# Designing a minibinder for the ribonuclease P protein component

The target is the ribonuclease P protein component from Bacteroidota.

Target sequence: MRKHPSSRIDAFSFPMIQRVESFKKDERLCGVRAVSELFREGRTLNVGSLRVIYRIMPAGNDLKPARVLVSVPKRHFKRAVDRNLVRRRIREAWRRNREPFLVILKERDKRADIALIWTDNMIRPYDITEKTVIKVITRLSGLKY

Starting binder: QDFLARLFGLTEEQSKKAEKLYKIFEEAYEESKKKGKPEDPEYRRDMLDVHEEVIERALFYND

Folding the sequences together gives this model.
């Protein structure tokens, strides 16, 4: 069973658990199986301080065009308050700017699973974070599928 | 008290759920190795980081 990936239990920070989700439930990518499939089948983009893992799939009945997970790793920020701040900024920037990409997905009868992973050790101002997210959206919108 | 519960880790139910979820992750990791996904130098680290967050949410937020 446990092949001990890097002290699995040691890597968890249970006292740091909290979080307010800014996405609707059906717009969030969650669940170990869905995330594992994204990593297995997905492709990668790097844009500034964001690493993007994405998978484009055929649309489905009653499915939202995009499901998004925002990850801010503990190895970059030890304090939960810092990680939550960065997550909130990324989620807000995505929510405010995603519509052109969602339109393209709908037009092509597609849906996407996406992980946005923060790769920096620094908290960036919102406007810098938003510019990065807009570039990600532009890159995703230009994909061929 | 909450502090002592956290110091001793997961409840029995949470431990069973964690083991199941970790097994799912471990299987996916082995499949990714067969597909050559580790050519990305940060792939393993991303996979570990993200799955830790996902498992944590599933255990404490019923995701």
């Amino acid at each position: 069973m446990r092949k001990h990936p890097s002290s699995r239990i040691d890597a968890f920070s249970f006292p740091m658990i909290q979080r307010v989700e800014s996405f609707k439930k059906d717009e969030r990518l969650c669940g170990v199986r869905a995330v594992s499939e994204l990593f297995r089948e997905g492709r990668t983009l790097n844009v500034g301080s964001l690493r993007v893992i994405y998978r484009i799939m055929p649309a489905g009945n009653d499915l939202k065009p995009a499901r998004v997970l925002v990850s801010v790793p503990k190895r970059h920020f030890k304090r939960a308050v810092d990680r939550n701040l960065v997550r909130r900024r990324i989620r807000e920037a995505w929510r405010r700017n995603r519509e052109p990409f969602l339109v393209i997905l709908k037009e092509r009868d597609k849906r996407a699973d996406i992980a946005l992973i923060w790769t920096d050790n620094m908290i960036r101002p919102y406007d810098i974070t938003e510019k990065t997210v807009i570039k990600v959206i532009t890159r995703l919108s230009g994909l061929k599928y | 008290q909450d502090f002592l519960a956290r110091l001793f880790g997961l409840t029995e139910e949470q431990s069973k759920k964690a083991e199941k979820l970790y097994k799912i992750f471990e299987e996916a990791y082995e499949e990714s190795k067969k597909k050559g996904k580790p050519e990305d130098p940060e792939y393993r680290r991303d996979m570990l980081d993200v799955h830790e967050e996902v498992i944590e949410r599933a255990l404490f937020y019923n995701d």

All structures and outcomes here are computed, and none has been tested experimentally.

## K37L

What happens if leucine replaces K37 in the binder's loop? The mutant ranks about level with the starting design, which remains the baseline. The lysine hydrogen-bonds to the backbone of the target's G42; leucine finds no lasting partner, and the pose shifts. That bond appears dispensable.

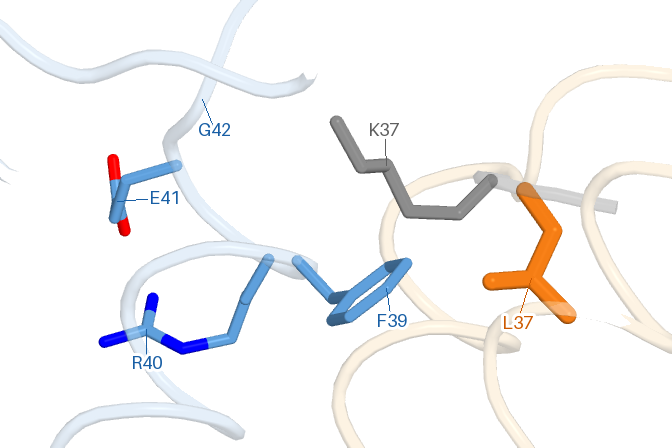
K37L beside target residues F39 to G42, with the old side chain gray, the new one orange and the target blue. Throughout, dashed lines are the polar contacts of just the one model drawn; some don't hold up in repeat predictions, and the text doesn't count them.

## Y22H, V50I and Y61N

How do one swap in helix 1 and two in helix 2 fare together? They bring a predicted loss. I50 keeps valine's contacts with the target's F39, L69 and I117 and also reaches S71, but the binder shifts and its E53 lets go of S71. Position 22 stays uninvolved, and N61 gives up a faint touch on target I17. No single swap can be blamed.

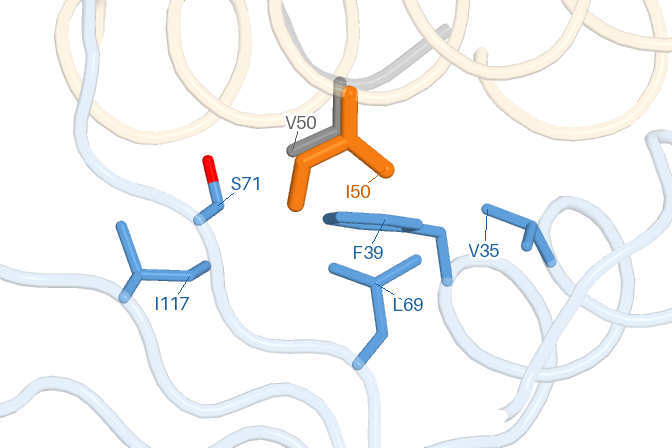
V50I near target F39, L69, S71 and I117, with the old binder laid onto the new pose.

## E53Q

Does position 53 in helix 2 need its charge? Apparently not, since the ranking hardly moves. Glutamate hydrogen-bonds to the target's S71 and forms a salt bridge with R87. In a shifted pose, glutamine bonds to the target's V70 backbone instead, which may compensate. The baseline stays.

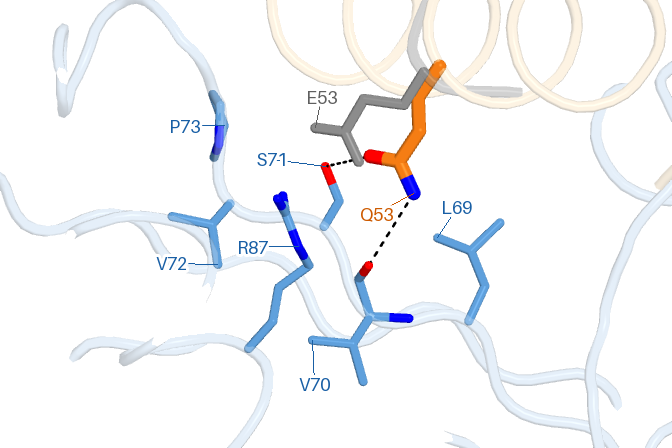
E53Q near target V70, S71 and R87.

## D40P

What does proline do at position 40, in the loop between the helices? It causes a large predicted loss, and the complex can no longer be modelled reliably. D40 has no steady target contact here, so the cause may be internal: proline restricts the backbone and could distort the turn that positions the helices.

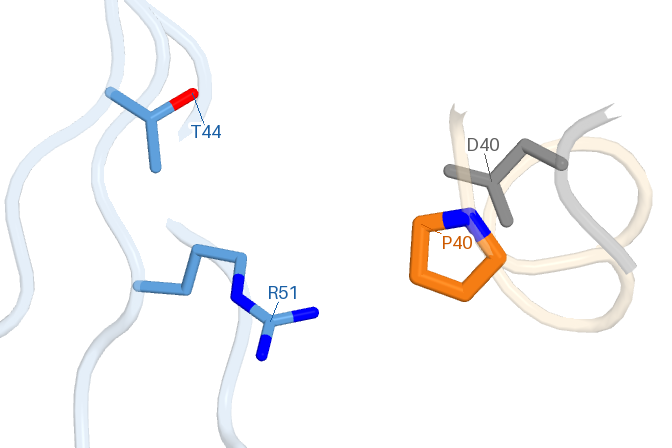
D40P near target T44 and R51.

## R6H, L21N and Y22E

What about one swap in the opening loop and two in helix 1? The mutant ranks lower. Positions 6 and 22 hold no target residue before or after, while N21 puts a polar amide where leucine lay against the target's V32. The pose moves, and the binder's H51 loses its hydrogen bond to target S36. A poorer hydrophobic match is plausible, though not isolated.

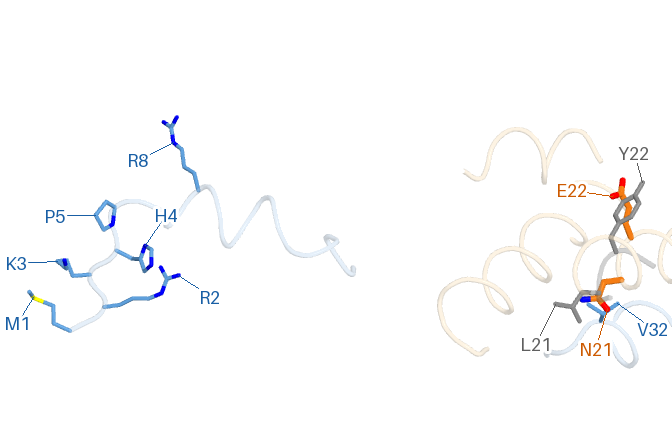
L21N and Y22E with target V32 and residues near the target's N-terminus.

## S32R

How does arginine compare with serine at position 32 in helix 1? It is predicted to bind more tightly, and S32R enters the baseline. Serine makes no lasting contact, whereas arginine lies along the target's R40 and hydrogen-bonds to the backbone of F39, R40 and G42. Carbonyls at the end of a helix are good acceptors, which may explain why a positive residue suits this spot on a basic target. As the pose adjusts, the binder's Y43 also reaches target I53.

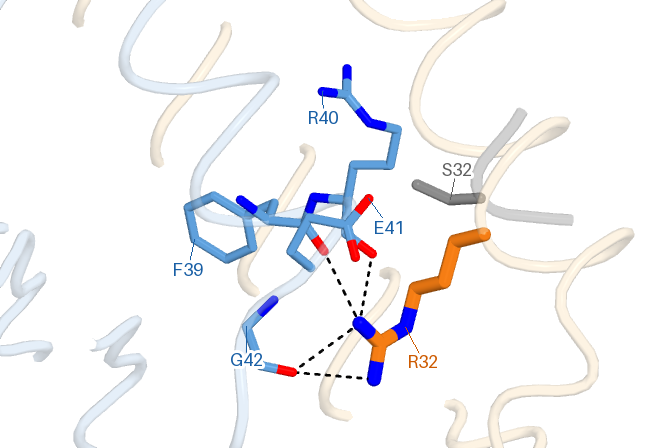
S32R beside target F39, R40, E41 and G42.

## Y29I

Can isoleucine stand in for Y29 in helix 1? The calculation disfavors it. Neither residue steadily touches the target, so the contacts leave this unexplained; the ring may support the binder's own fold.

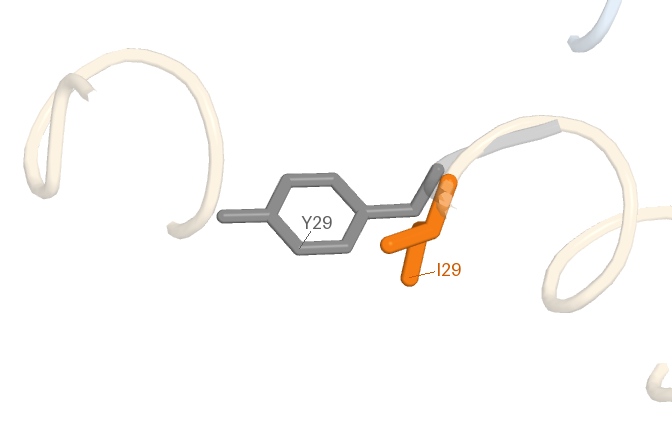
Y29I, with no target residue close enough to draw.

## L21Q, D46L and E53F

Suppose helix 1 gains a polar residue while helix 2 trades two acids for hydrophobic ones: what follows? A weaker binder is expected. Q21 still meets the target's V32, but L46 can only rest against R51, where aspartate made a salt bridge, and F53 forfeits the hydrogen bond to S71. Each swap arguably suits its neighbors less well, but their shares cannot be separated.

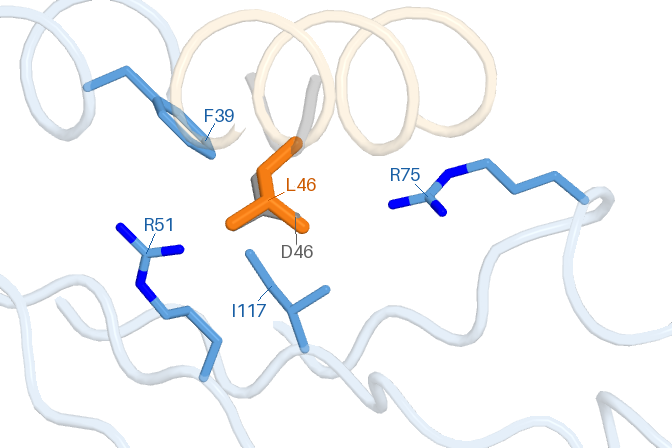
D46L among target F39, R51, R75 and I117.

## Y43E

And glutamate in place of Y43 in helix 2? This mutant ranks far lower, with no dependable placement on the target. Tyrosine nestles against the target's F39 and I53 and hydrogen-bonds to the F39 backbone. A charged side chain without the ring probably cannot do both jobs.

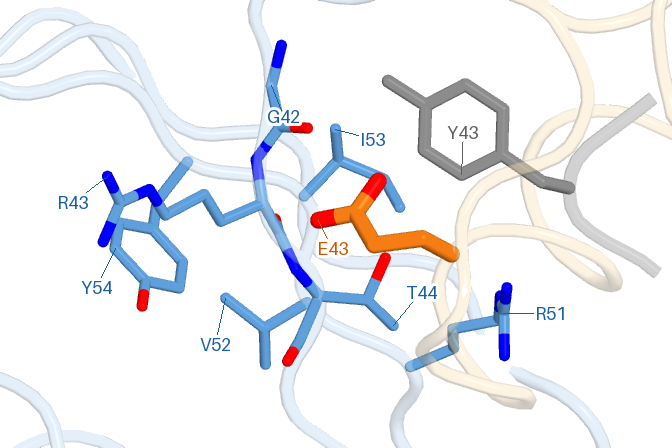
Y43E near target T44, R51 and I53, with the mutant laid onto the earlier pose.

## R57M

What comes of methionine at position 57 in helix 2? The prediction is essentially unchanged, and the baseline keeps arginine. R57 sits near the target's like-charged R28, while methionine has no steady partner. Removing that apparent repulsion brings no evident benefit.

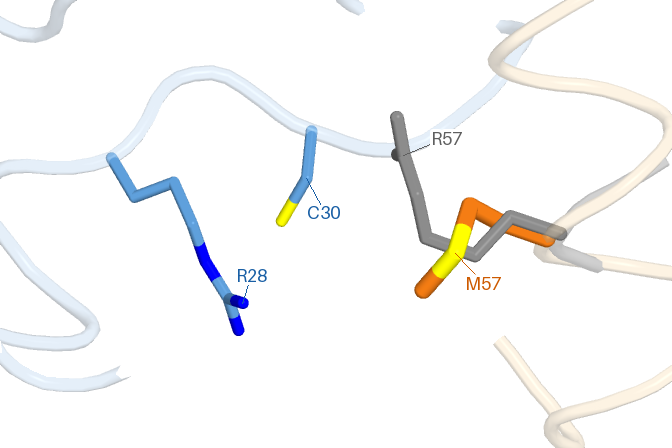
R57M near target R28 and C30.

## R45Y, D49Y and V54L

How does helix 2 take two tyrosines and a leucine? The result is a predicted loss. Y45 stays against the target's R75 without arginine's like charge, but Y49 abandons the salt bridge to R75, touching P73 and K74 instead. L54 keeps target V32 and V35 but loses G31, and the binder's E56 parts from target K74. Lost charge pairing may matter, as may the added bulk.

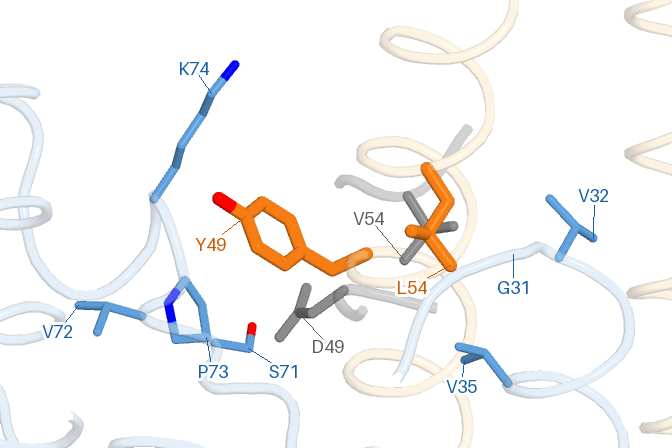
D49Y and V54L near target G31, V32, V35, P73 and K74.

## F25Y and D49E

Do two conservative swaps, one in each helix, register at all? They do: the calculation favors the pair, and both join the baseline. Position 25 only grazes the target's S36 with either ring. E49 preserves the salt bridge to target R75 while leaving P73. Its longer reach might improve that pairing, but the contacts show no clear cause.

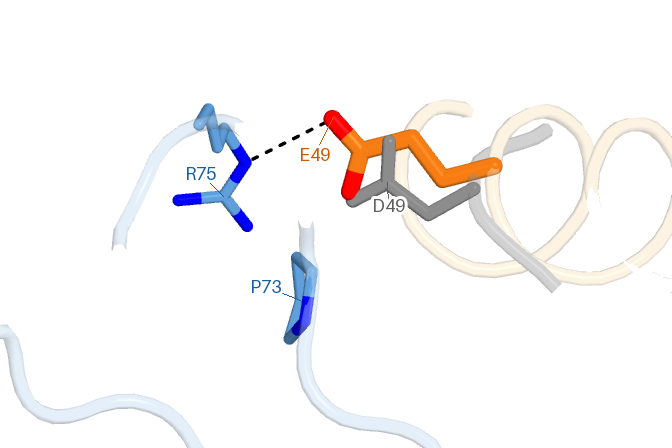
D49E beside target P73 and R75.

## D46N

What if D46 in helix 2 becomes a neutral amide? The mutant ranks about the same and is not kept. Asparagine replaces the salt bridge to the target's R51 with a hydrogen bond and still touches I117, while the binder's E42 moves its salt bridge from R51 to R75. A polar partner for R51 seems sufficient.

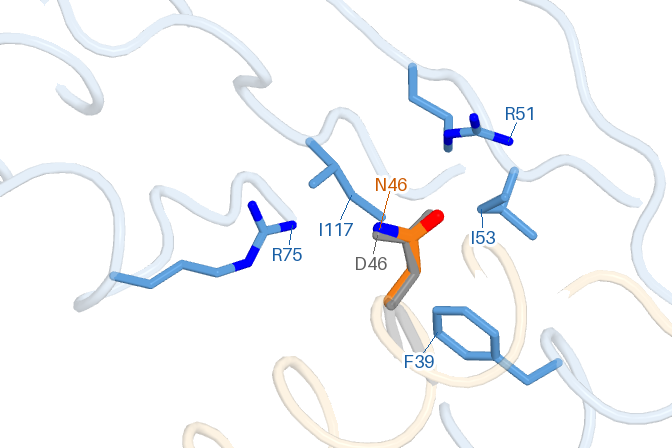
D46N among target F39, R51, R75 and I117.

## Y25F, E56V and D63Q

What results from restoring F25 while changing late helix 2 and the final residue? This mutant is expected to be a stronger binder and becomes the baseline. F25 still only brushes the target's S36. V56 exchanges a salt bridge with target K74 for hydrophobic contact with F14, and Q63 hydrogen-bonds to R28, where aspartate had no partner.

The pose also shifts, bringing the binder's F3, R6 and L7 onto the target's I9, with a backbone hydrogen bond from R6. This wider interface may account for the gain, though no swap earns the credit alone.

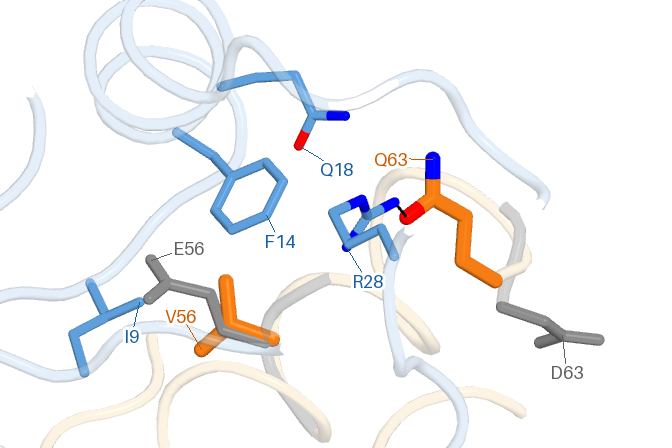
E56V and D63Q near target I9, F14 and R28, with the old binder laid onto the new pose.

## V50I, A58K and Y61L

Where do these three swaps in helix 2 lead? They lead to a large predicted loss. I50 adds the target's S71 and I117 to its neighbors, K58 finds no partner, and L61 touches I17 where tyrosine lay against F14. Both mutants carrying V50I also replace Y61, so crowding at 50 cannot be told apart from losing the ring or from the accompanying swaps.

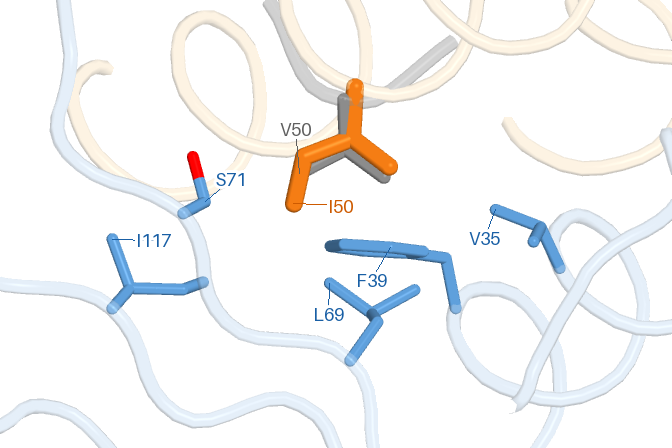
V50I among target V35, F39, L69, S71 and I117.

## Y43A and M47V

How do smaller residues at 43 and 47 in helix 2 perform? The mutant is predicted to bind much more weakly. Alanine touches the target's R51 but loses tyrosine's hold on F39 and I53. V47 still meets F39, though the binder's V50 no longer does. Together with Y43E, this suggests that the tyrosine is an anchor, although M47V may contribute.

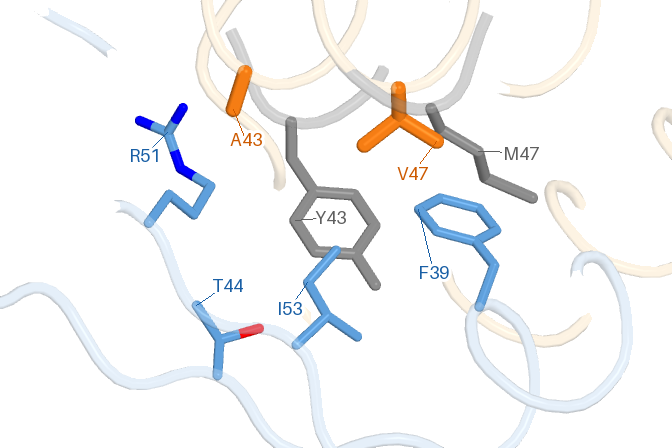
Y43A and M47V near target F39, R51 and I53.

## L21S

What does serine do at position 21 in helix 1? It ranks far below the baseline. Serine still touches the target's V32, but offers little nonpolar surface and is a poorer helix former. Since the mutants with asparagine and glutamine here also rank lower, the position probably needs a hydrophobic side chain.

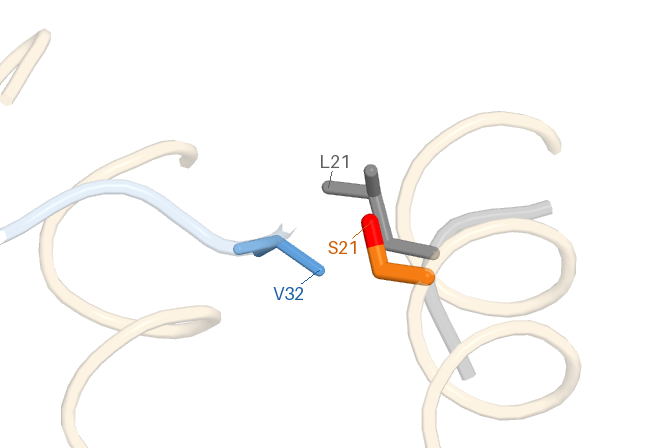
L21S beside target V32.

## M47V and F60Y

How does valine at 47 combine with tyrosine at 60, further along helix 2? The calculation disfavors the pair. Y60 keeps the ring's contacts with the target's D10 and A11 and adds a hydrogen bond to the I9 backbone. V47 stays on target F39, but the binder's Y43 loses its hydrogen bond there and D46 its salt bridge to R51. Shortening methionine may unsettle this cluster, though M47V is never tried alone.

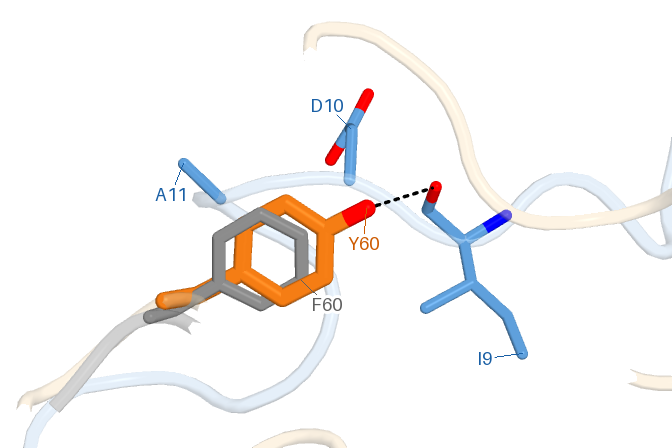
F60Y beside target I9, D10 and A11.

## What the target wants

The best design carries S32R, D49E, E56V and D63Q, with position 25 back to phenylalanine. It ranks far above the start, and its interface is predicted with confidence.

Final binder: QDFLARLFGLTEEQSKKAEKLYKIFEEAYEERKKKGKPEDPEYRRDMLEVHEEVIVRALFYNQ

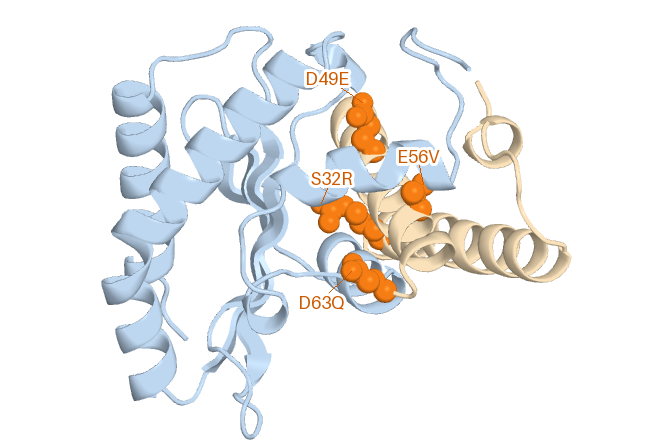
The final complex, with the target pale blue, the binder pale orange and the side chains that differ from the start as orange spheres.

The predictions favor hydrophobic cover for the target helix bearing V32 and F39. The binder's L21, I24 and V54 meet V32, while Y43, M47, V50 and H51 surround F39. Single swaps argue most strongly for leucine at 21 and tyrosine at 43, and for arginine at 32 to bond with the target's backbone.

Around this core, the calculation favors a hydrogen-bonding partner at binder position 46 for target R51, and is consistent with an acid at 49 for R75. The best design also sets V56 and Y61 against target F14, Q63 against R28 and its opening loop along I9, although these contacts are not tested singly.

The changes to avoid, by these predictions, are polar residues at 21, removal of the ring at 43 or 29, and proline at 40. V50I and M47V merit caution, as they appear only in lower-ranking combinations. The charges at 37, 46, 53 and 57 each look dispensable in the baselines where they are tested.